# Fitting a minibinder to a DUF2147 protein

How do you cover a surface that is part oil and part hydrogen-bond partner? On this DUF2147 domain-containing protein from Erythrobacteraceae, the site mixes nonpolar side chains with glutamines and exposed loop backbone. Burying the first kind is usually favorable, while burying the others costs them their bonds to water.

Our starting point is a helical minibinder of 87 residues. Every structure here is modelled, and every verdict on binding is a prediction drawn from those models, with nothing measured.

Target sequence: MFKSLRFAAIAATASLIAAPALAQSSPVLGTWATAVDVQGQKIEAEMTFSQAGGAYAVAIKDGPMPGAPADAPPMESKISDVVVDGSKFTFKRALTTPQGAMNLTYTGTVDGDKLSGEVGSDFGPIAITGSRK

Starting binder: SEEELEEEFERELEEFEQLHEEMQSFEGEEDSEEERELKEEIMKLMREFKFMMFFLGYSEQYYEIMLELMKKIIKLFKKYLKLKQQQ

Predicted structure:
């Protein structure tokens, strides 16, 4: 029995299953409750790592700054240079505040439900920790 | 009072800057183990102080905490400089 056209179509559809093997899930993906503790002052935020196509993205929602006026505008920031490699991450954050601008570099590692790393600035590194939400 | 706290803060900040500059004048000189340990502690506390100044310095409720941290750093500056000047 001749099945040439049907075999060619079947072979082409079998190739579609290999494409999803290139999409990889990273343990960094998801939402993290983070904290920076400085002299007993806990500065909290939520960090969300996501992936669209071959690109990673980070969104940060800062918690209320201790002692800020209730009507204070949120800090403005721009995220750039997001890299996720296995359980490790790095990205840059250009932060604008009433006190001025600051360029931050986040580096870190996740291990299960725990996140640890550093926030680098002109002042040097400060530890950041987190837990998966 | 708030005015007295602000005046003390400014006075201590001037001394802080003077001592920091004096410590930097020994840059490039070899440190003993004790001097290196002091320098590491100073650098850690200065990072925290600068971070608090930038992110929290608009709120007077943190002036006392920052003032105490600054005084602690000033003590360490003086200890480091005393060791350097005794050589």

Each variant is made from the parent, the best design so far, and compared with it. Replacements are always in the binder, and carry forward only when a variant becomes the new parent.

## The middle and end of helix 2

Binder Phe51, on helix 2, lies against target Val36, Val38, Ile43 and Ile126, while Ile65, on helix 3, grazes target Gln39 and Gln41. If we change Phe51 to Met and Ile65 to Lys, do we lose affinity?

Prediction: Yes, affinity falls. No reliable bound structure emerges. Taking a ring out of a nonpolar patch is a plausible cause, but the new lysine could also contribute.

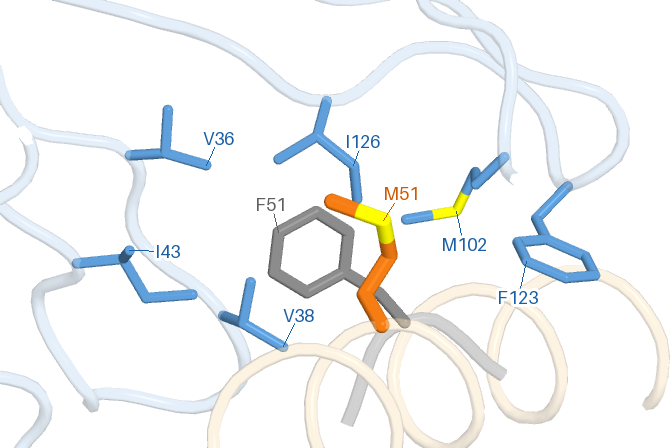
Phe51 to Met, with the old side chain gray, the new one orange, and target residues including Val36, Val38, Ile43 and Ile126 blue. Only one of the repeated predictions is pictured each time, with dashes for its possible hydrogen bonds; a bond that most other predictions lack is treated as absent in the text.

Binder Leu56, at the end of helix 2, rests on target Gln41. After Leu56 to Asn, does the binder attach better?

Prediction: No, it attaches less well. Asn56 only brushes target Gln99. In the binder's loop, Tyr58 leaves target Gln99, and Tyr62 loses both target Gln41 and a hydrogen bond to the target's Pro66 backbone. A nonpolar side chain may help seat this end of the helix.

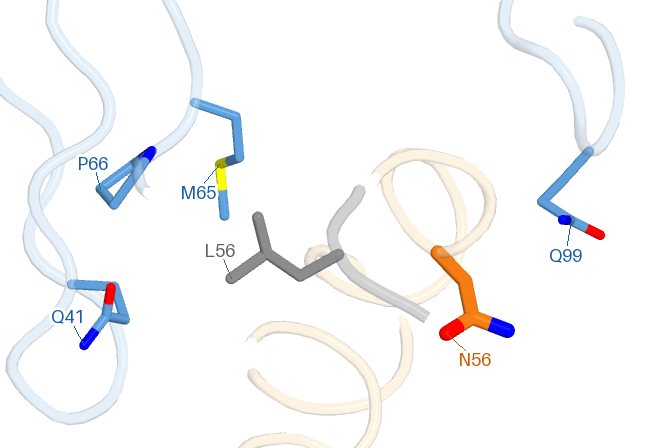
Leu56 to Asn, with target Gln41, Met65, Pro66 and Gln99.

Binder Leu69, on helix 3, touches target Gln39, and Phe51 sits among the target's valines and isoleucines. How does Phe51 to Met with Leu69 to Phe rank against the parent?

Prediction: Far below it, with no trustworthy placement of the binder. Both Met51 variants fare badly, which suggests the ring matters, although neither tests it alone.

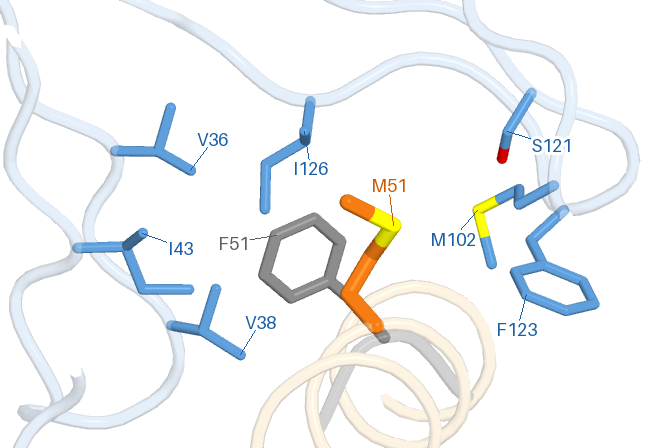
Phe51 to Met, with target Val36, Val38, Ile43, Phe123 and Ile126.

Would Leu56 to Asp, which puts a charge where the binder meets target Gln41, tighten or loosen the grip?

Prediction: Loosen it. Like asparagine, aspartate just grazes target Gln99, and the same tyrosine contacts disappear. Gains elsewhere, including a hydrogen bond from the binder's Phe54 backbone to target Thr97, do not compensate. Since the neutral amide also suffers, the likely trouble is a short, polar side chain.

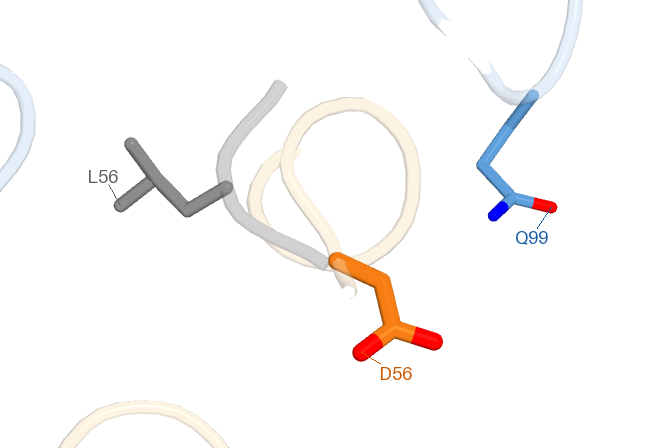
Leu56 to Asp near target Gln99, with the old binder overlaid on the new pose.

## The rim around target Gln39, Gln41 and Phe123

Binder Tyr62 touches target Gln41 and Pro66 and hydrogen-bonds to the proline's backbone, while Ile65 skims target Gln39 and Gln41. Does Tyr62 to Ala with Ile65 to Ala raise binding?

Prediction: It doesn't; binding is flat. Ala62 makes no lasting contact, and Ala65 settles against target Gln41. Either the tyrosine contributes little or the second replacement offsets its loss.

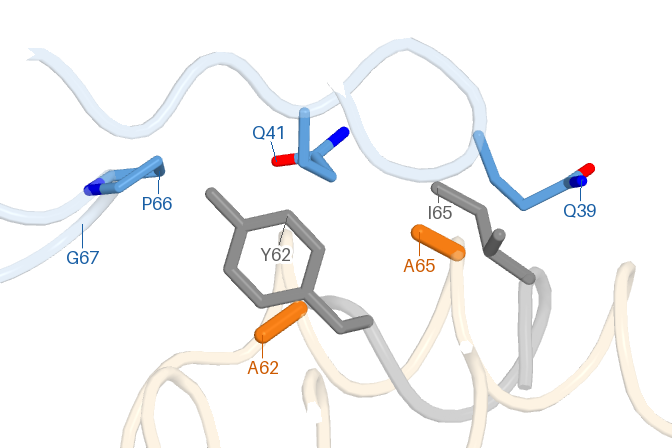
Tyr62 to Ala and Ile65 to Ala, with target Gln39, Gln41, Pro66 and Gly67.

On helix 2, binder Lys50 and Phe54 both touch target Phe123. Phe54 also covers target Thr97, Gly100, Ala101 and Met102. What do Lys50 to Met and Phe54 to Arg do to recognition?

Prediction: Recognition looks essentially the same. Met50 stays on target Phe123, while Arg54 covers much of the old footprint and hydrogen-bonds to the backbone of target Ala101. Its long stem and flat tip may stand in for the ring.

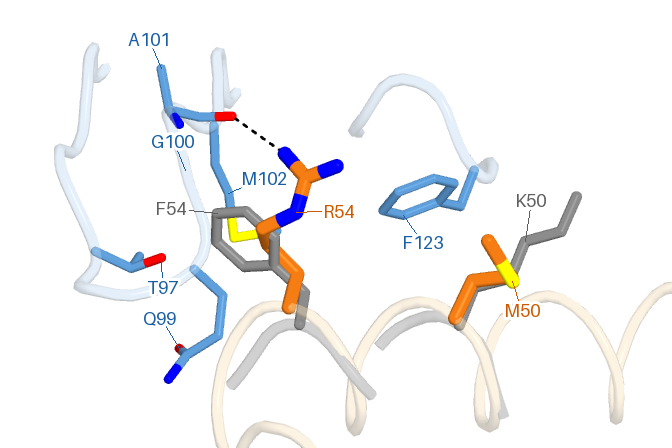
Phe54 to Arg and Lys50 to Met, with target Thr97, Ala101, Met102 and Phe123.

Binder Glu48, on helix 2, touches target Val38 and hydrogen-bonds to target Gln39, which binder Leu69 also contacts. Do Glu48 to Asn and Leu69 to Asn cost affinity?

Prediction: Yes, affinity falls sharply. The complex is too uncertain for its contacts to be read. Altering two partners of the same glutamine may undermine this edge, but their effects cannot be separated.

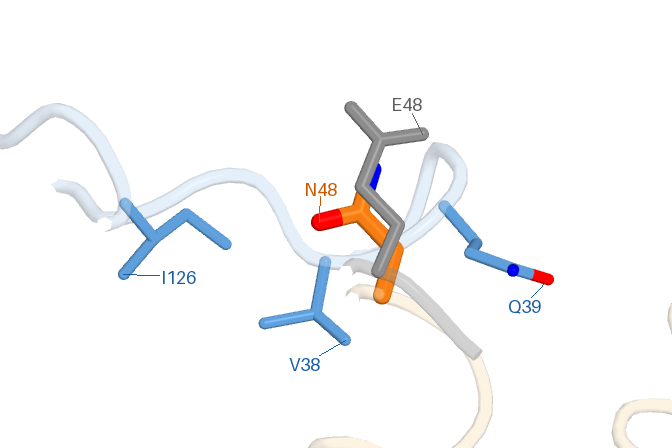
Glu48 to Asn, with target Val38, Gln39 and Ile126.

Binder Lys50 leans on target Phe123, whereas Glu68, on helix 3, has no regular partner on the target. After Lys50 to Met and Glu68 to Asn, does the binder attach better?

Prediction: Yes, it attaches better, and this becomes the parent. Met50 keeps the contact and Asn68 adds none. Methionine may suit an aromatic neighbor better than lysine does, yet it brought no net gain alongside Arg54, so the credit stays with the pair.

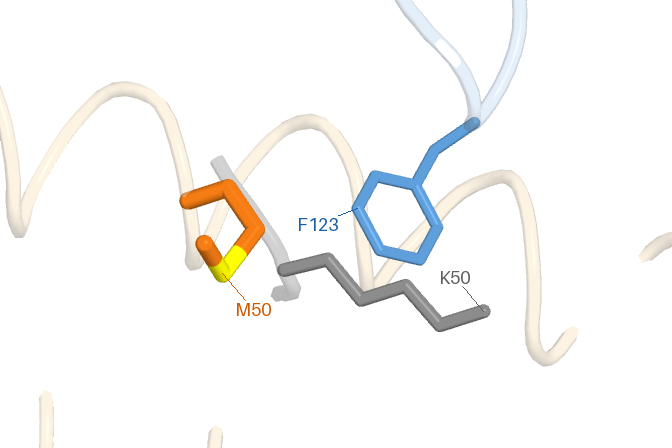
Lys50 to Met beside target Phe123.

In this parent, Met43 on helix 2 touches target Phe123, and Leu56 touches target Gln41 and Ile43. Where does Met43 to Asn with Leu56 to Met rank?

Prediction: Level with the parent. Asn43 hardly reaches target Phe123, while Met56 lies against target Gln41 and Pro66, and the binder's loop trades some contacts for others. This fits a preference for nonpolar bulk at position 56.

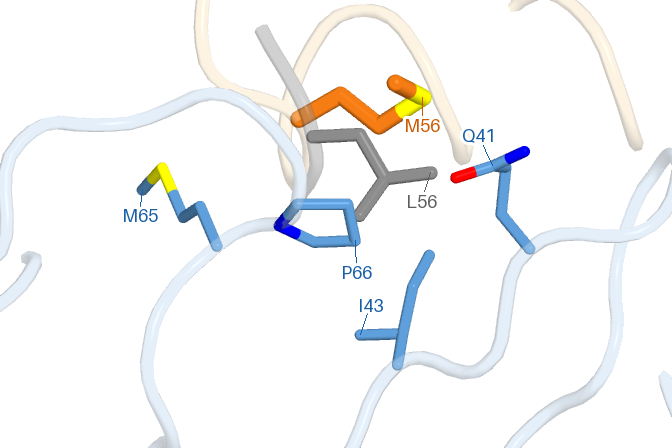
Leu56 to Met, with target Gln41, Ile43, Met65 and Pro66.

Binder Glu48 hydrogen-bonds to target Gln39, and Tyr62 rests on target Gln41 and Pro66. Would Glu48 to Asn with Tyr62 to Phe tighten or loosen the grip?

Prediction: Loosen it. Asn48 retains the hydrogen bond and Phe62 retains both neighbors, so the contacts offer little explanation. The missing charge or the missing hydroxyl could be responsible.

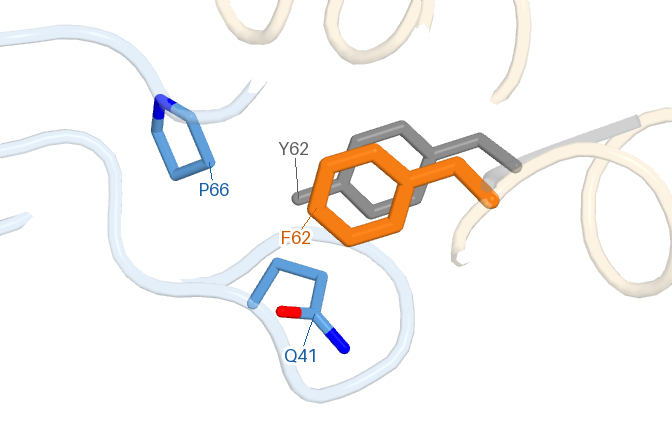
Tyr62 to Phe, with target Gln41 and Pro66.

Glu48 to Asp keeps the binder's charge beside target Val38 and Gln39 but shortens the side chain by one carbon. Does it raise binding?

Prediction: It does, and Asp48 joins the parent. It preserves the hydrogen bond and now nestles against target Gln39 as well as Val38. A shorter acid may hold that bond with less freedom to lose. Similarly sized asparagine appears only in poorer variants, hinting that charge matters too, though it was never tried alone.

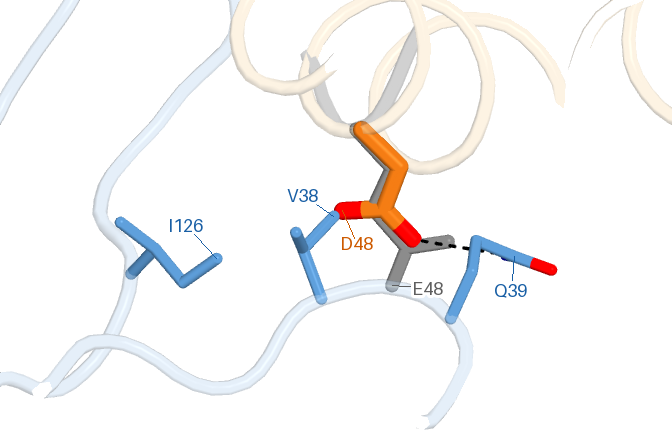
Glu48 to Asp with target Val38, Gln39 and Ile126, the old binder overlaid on the new pose.

## Helix 2 and the strands around target Leu95

Binder Phe54 now covers target Thr97, Gly100, Ala101 and Met102, and Leu69 still meets target Gln39. If we change Phe54 to Glu and Leu69 to Met, do we lose affinity?

Prediction: Yes, affinity drops. The binder shifts, with Glu54 hydrogen-bonding to target Thr97 and Met69 staying on target Gln39. That bond may not repay the cost of drawing a carboxylate out of water.

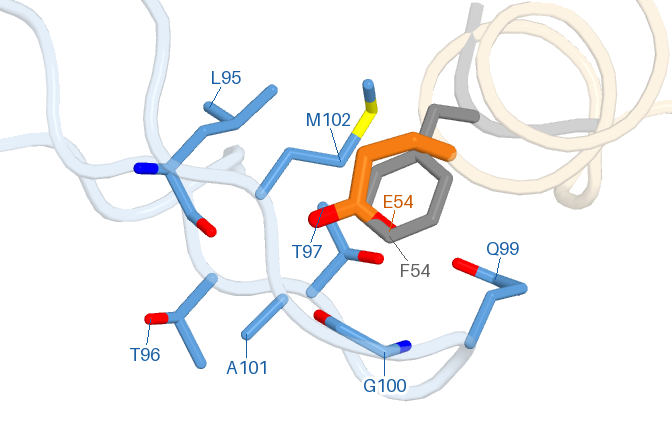
Phe54 to Glu, with target Thr97, Gly100, Ala101 and Met102.

Binder Phe55 sits among target Ile43, Asp62, Met75 and Leu95, while binder Met43 touches target Phe123. After Met43 to Trp and Phe55 to Asn, is attachment better?

Prediction: No, it is much weaker. Trp43 still reaches target Phe123, but the binder moves and Asn55 only skims target Ile43, Met65 and Leu95. An underfilled hollow is the likelier cause, though the bulky tryptophan is not cleared.

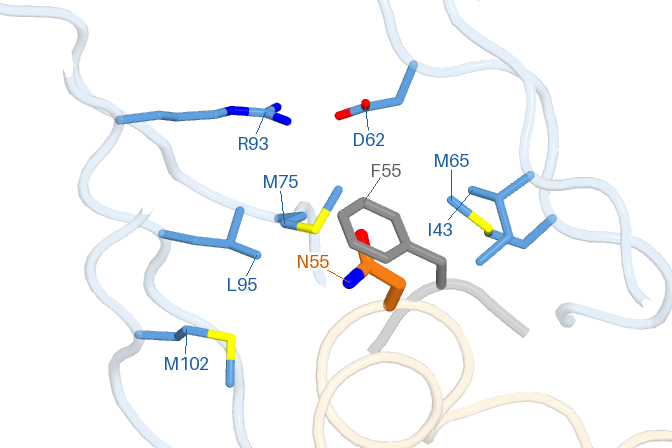
Phe55 to Asn, with target Ile43, Asp62, Met65, Met75 and Leu95.

Binder Phe49 has no persistent target contact, while Phe55 occupies that hollow by target Met75 and Leu95. How does Phe49 to Leu with Phe55 to Arg rank?

Prediction: Below the parent. Leu49 stays out of contact. In a shifted complex, Arg55 keeps target Ile43, Asp62 and Met75 and hydrogen-bonds to the backbone of target Gly63, but misses Leu95. A charged group probably suits this mostly oily spot less well than a ring.

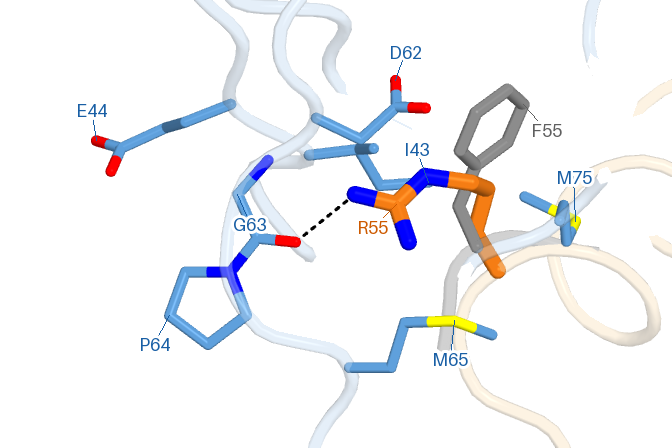
Phe55 to Arg, with target Ile43, Asp62, Gly63 and Met75.

Binder Lys39, earlier on helix 2, makes no stable contact with the target. How does Lys39 to Arg affect recognition?

Prediction: It is essentially unchanged. Arg39 finds no lasting partner either, and swapping like charges outside the interface presumably matters little.

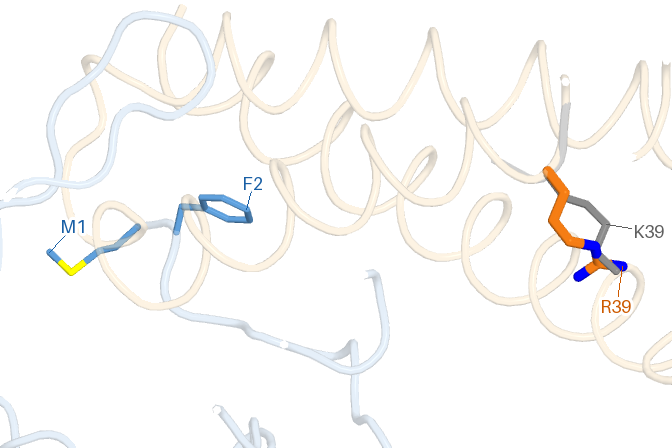
Lys39 to Arg, with target Met1 and Phe2.

Binder Leu13, on helix 1, lies outside the interface, while Phe54 spans target Thr97, Gly100, Ala101 and Met102. Do Leu13 to Met and Phe54 to Ser cost affinity?

Prediction: Yes, a great deal. Met13 remains uninvolved, and Ser54 reaches only target Met102. Lost coverage is the likely reason, consistent with the much larger arginine being tolerated here.

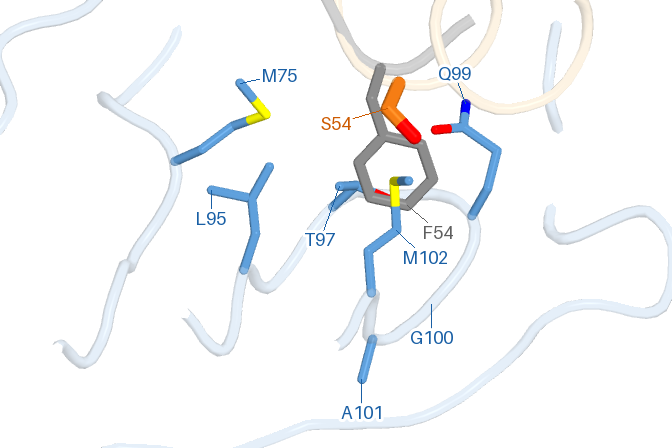
Phe54 to Ser, with target Thr97, Gly100, Ala101 and Met102.

## Where the two loops meet

In the current parent, Tyr58 lies against Met65, Ala68 and Pro69 of a target loop, and His20, on helix 1, has no firm contact. After His20 to Phe and Tyr58 to Gly, does the binder attach better?

Prediction: No, about as before. Gly58 only brushes target Pro69 and Gln99, while Phe20 reaches target Phe123. The gain may balance the loss, or neither contact may count for much.

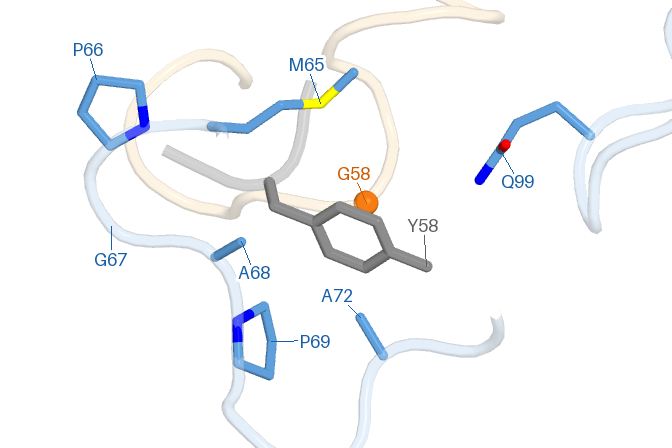
Tyr58 to Gly, with target Met65, Ala68, Pro69 and Gln99.

With binder Tyr58 on that same target loop and binder Leu69 on target Gln39, would Tyr58 to Phe and Leu69 to Ile tighten or loosen the grip?

Prediction: Tighten it, and both replacements are kept. Ile69 stays on target Gln39, and Phe58 merely grazes target Gly67. Binder Ser59 lets go of target Pro66 and, along with the Leu56 backbone, hydrogen-bonds to the backbone of target Gly67. A better fit between the loops may explain the gain, but neither replacement is isolated.

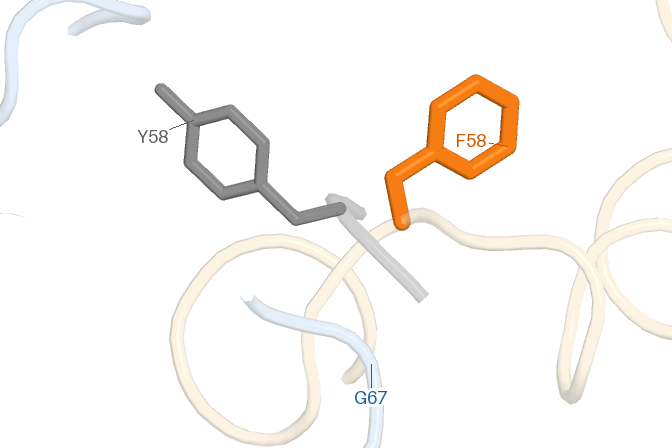
Tyr58 to Phe near target Gly67, with the old binder overlaid on the new pose.

## The whole interface

That variant is the best design overall, predicted to bind far better than the start, with a confidently modelled interface. It carries Glu48 to Asp, Lys50 to Met, Tyr58 to Phe, Glu68 to Asn and Leu69 to Ile.

Final binder: SEEELEEEFERELEEFEQLHEEMQSFEGEEDSEEERELKEEIMKLMRDFMFMMFFLGFSEQYYEIMLNIMKKIIKLFKKYLKLKQQQ

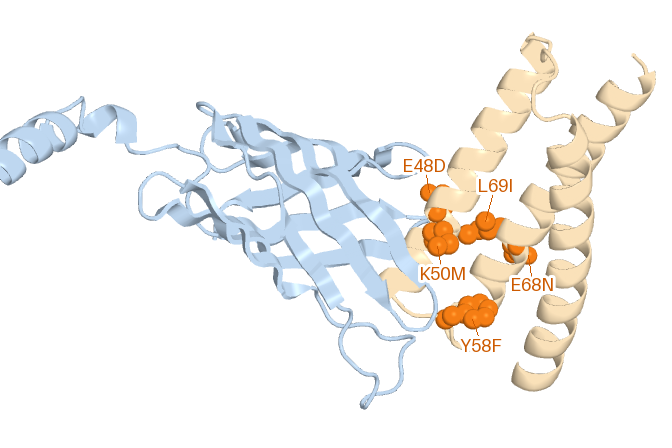
The final complex, with the target pale blue, the binder pale orange, and side chains that differ from the start as orange spheres.

The predictions favor a helix with a large nonpolar face. Binder Phe51 meets target Ile43, Leu104, Val119 and Ile126; Phe55 fills the space by target Met75 and Leu95; and Phe54 covers target Thr97 and Met102. Beside them, the models prefer leucine or methionine at binder position 56 and aspartate at 48, hydrogen-bonded to target Gln39. The best model also places Met50 on target Phe123 and Ile69 on target Gln39, and bonds to the backbone of target Gly67. The binder's loop rings at 58 and 62 look more negotiable.

The clearest thing to avoid is a short polar residue at binder position 56. With less certainty, since the evidence comes from paired replacements, the predictions also disfavor asparagine at 48, methionine at 51, serine or glutamate at 54, and asparagine or arginine at 55. They favor keeping the aromatic center intact and making modest changes around its rim.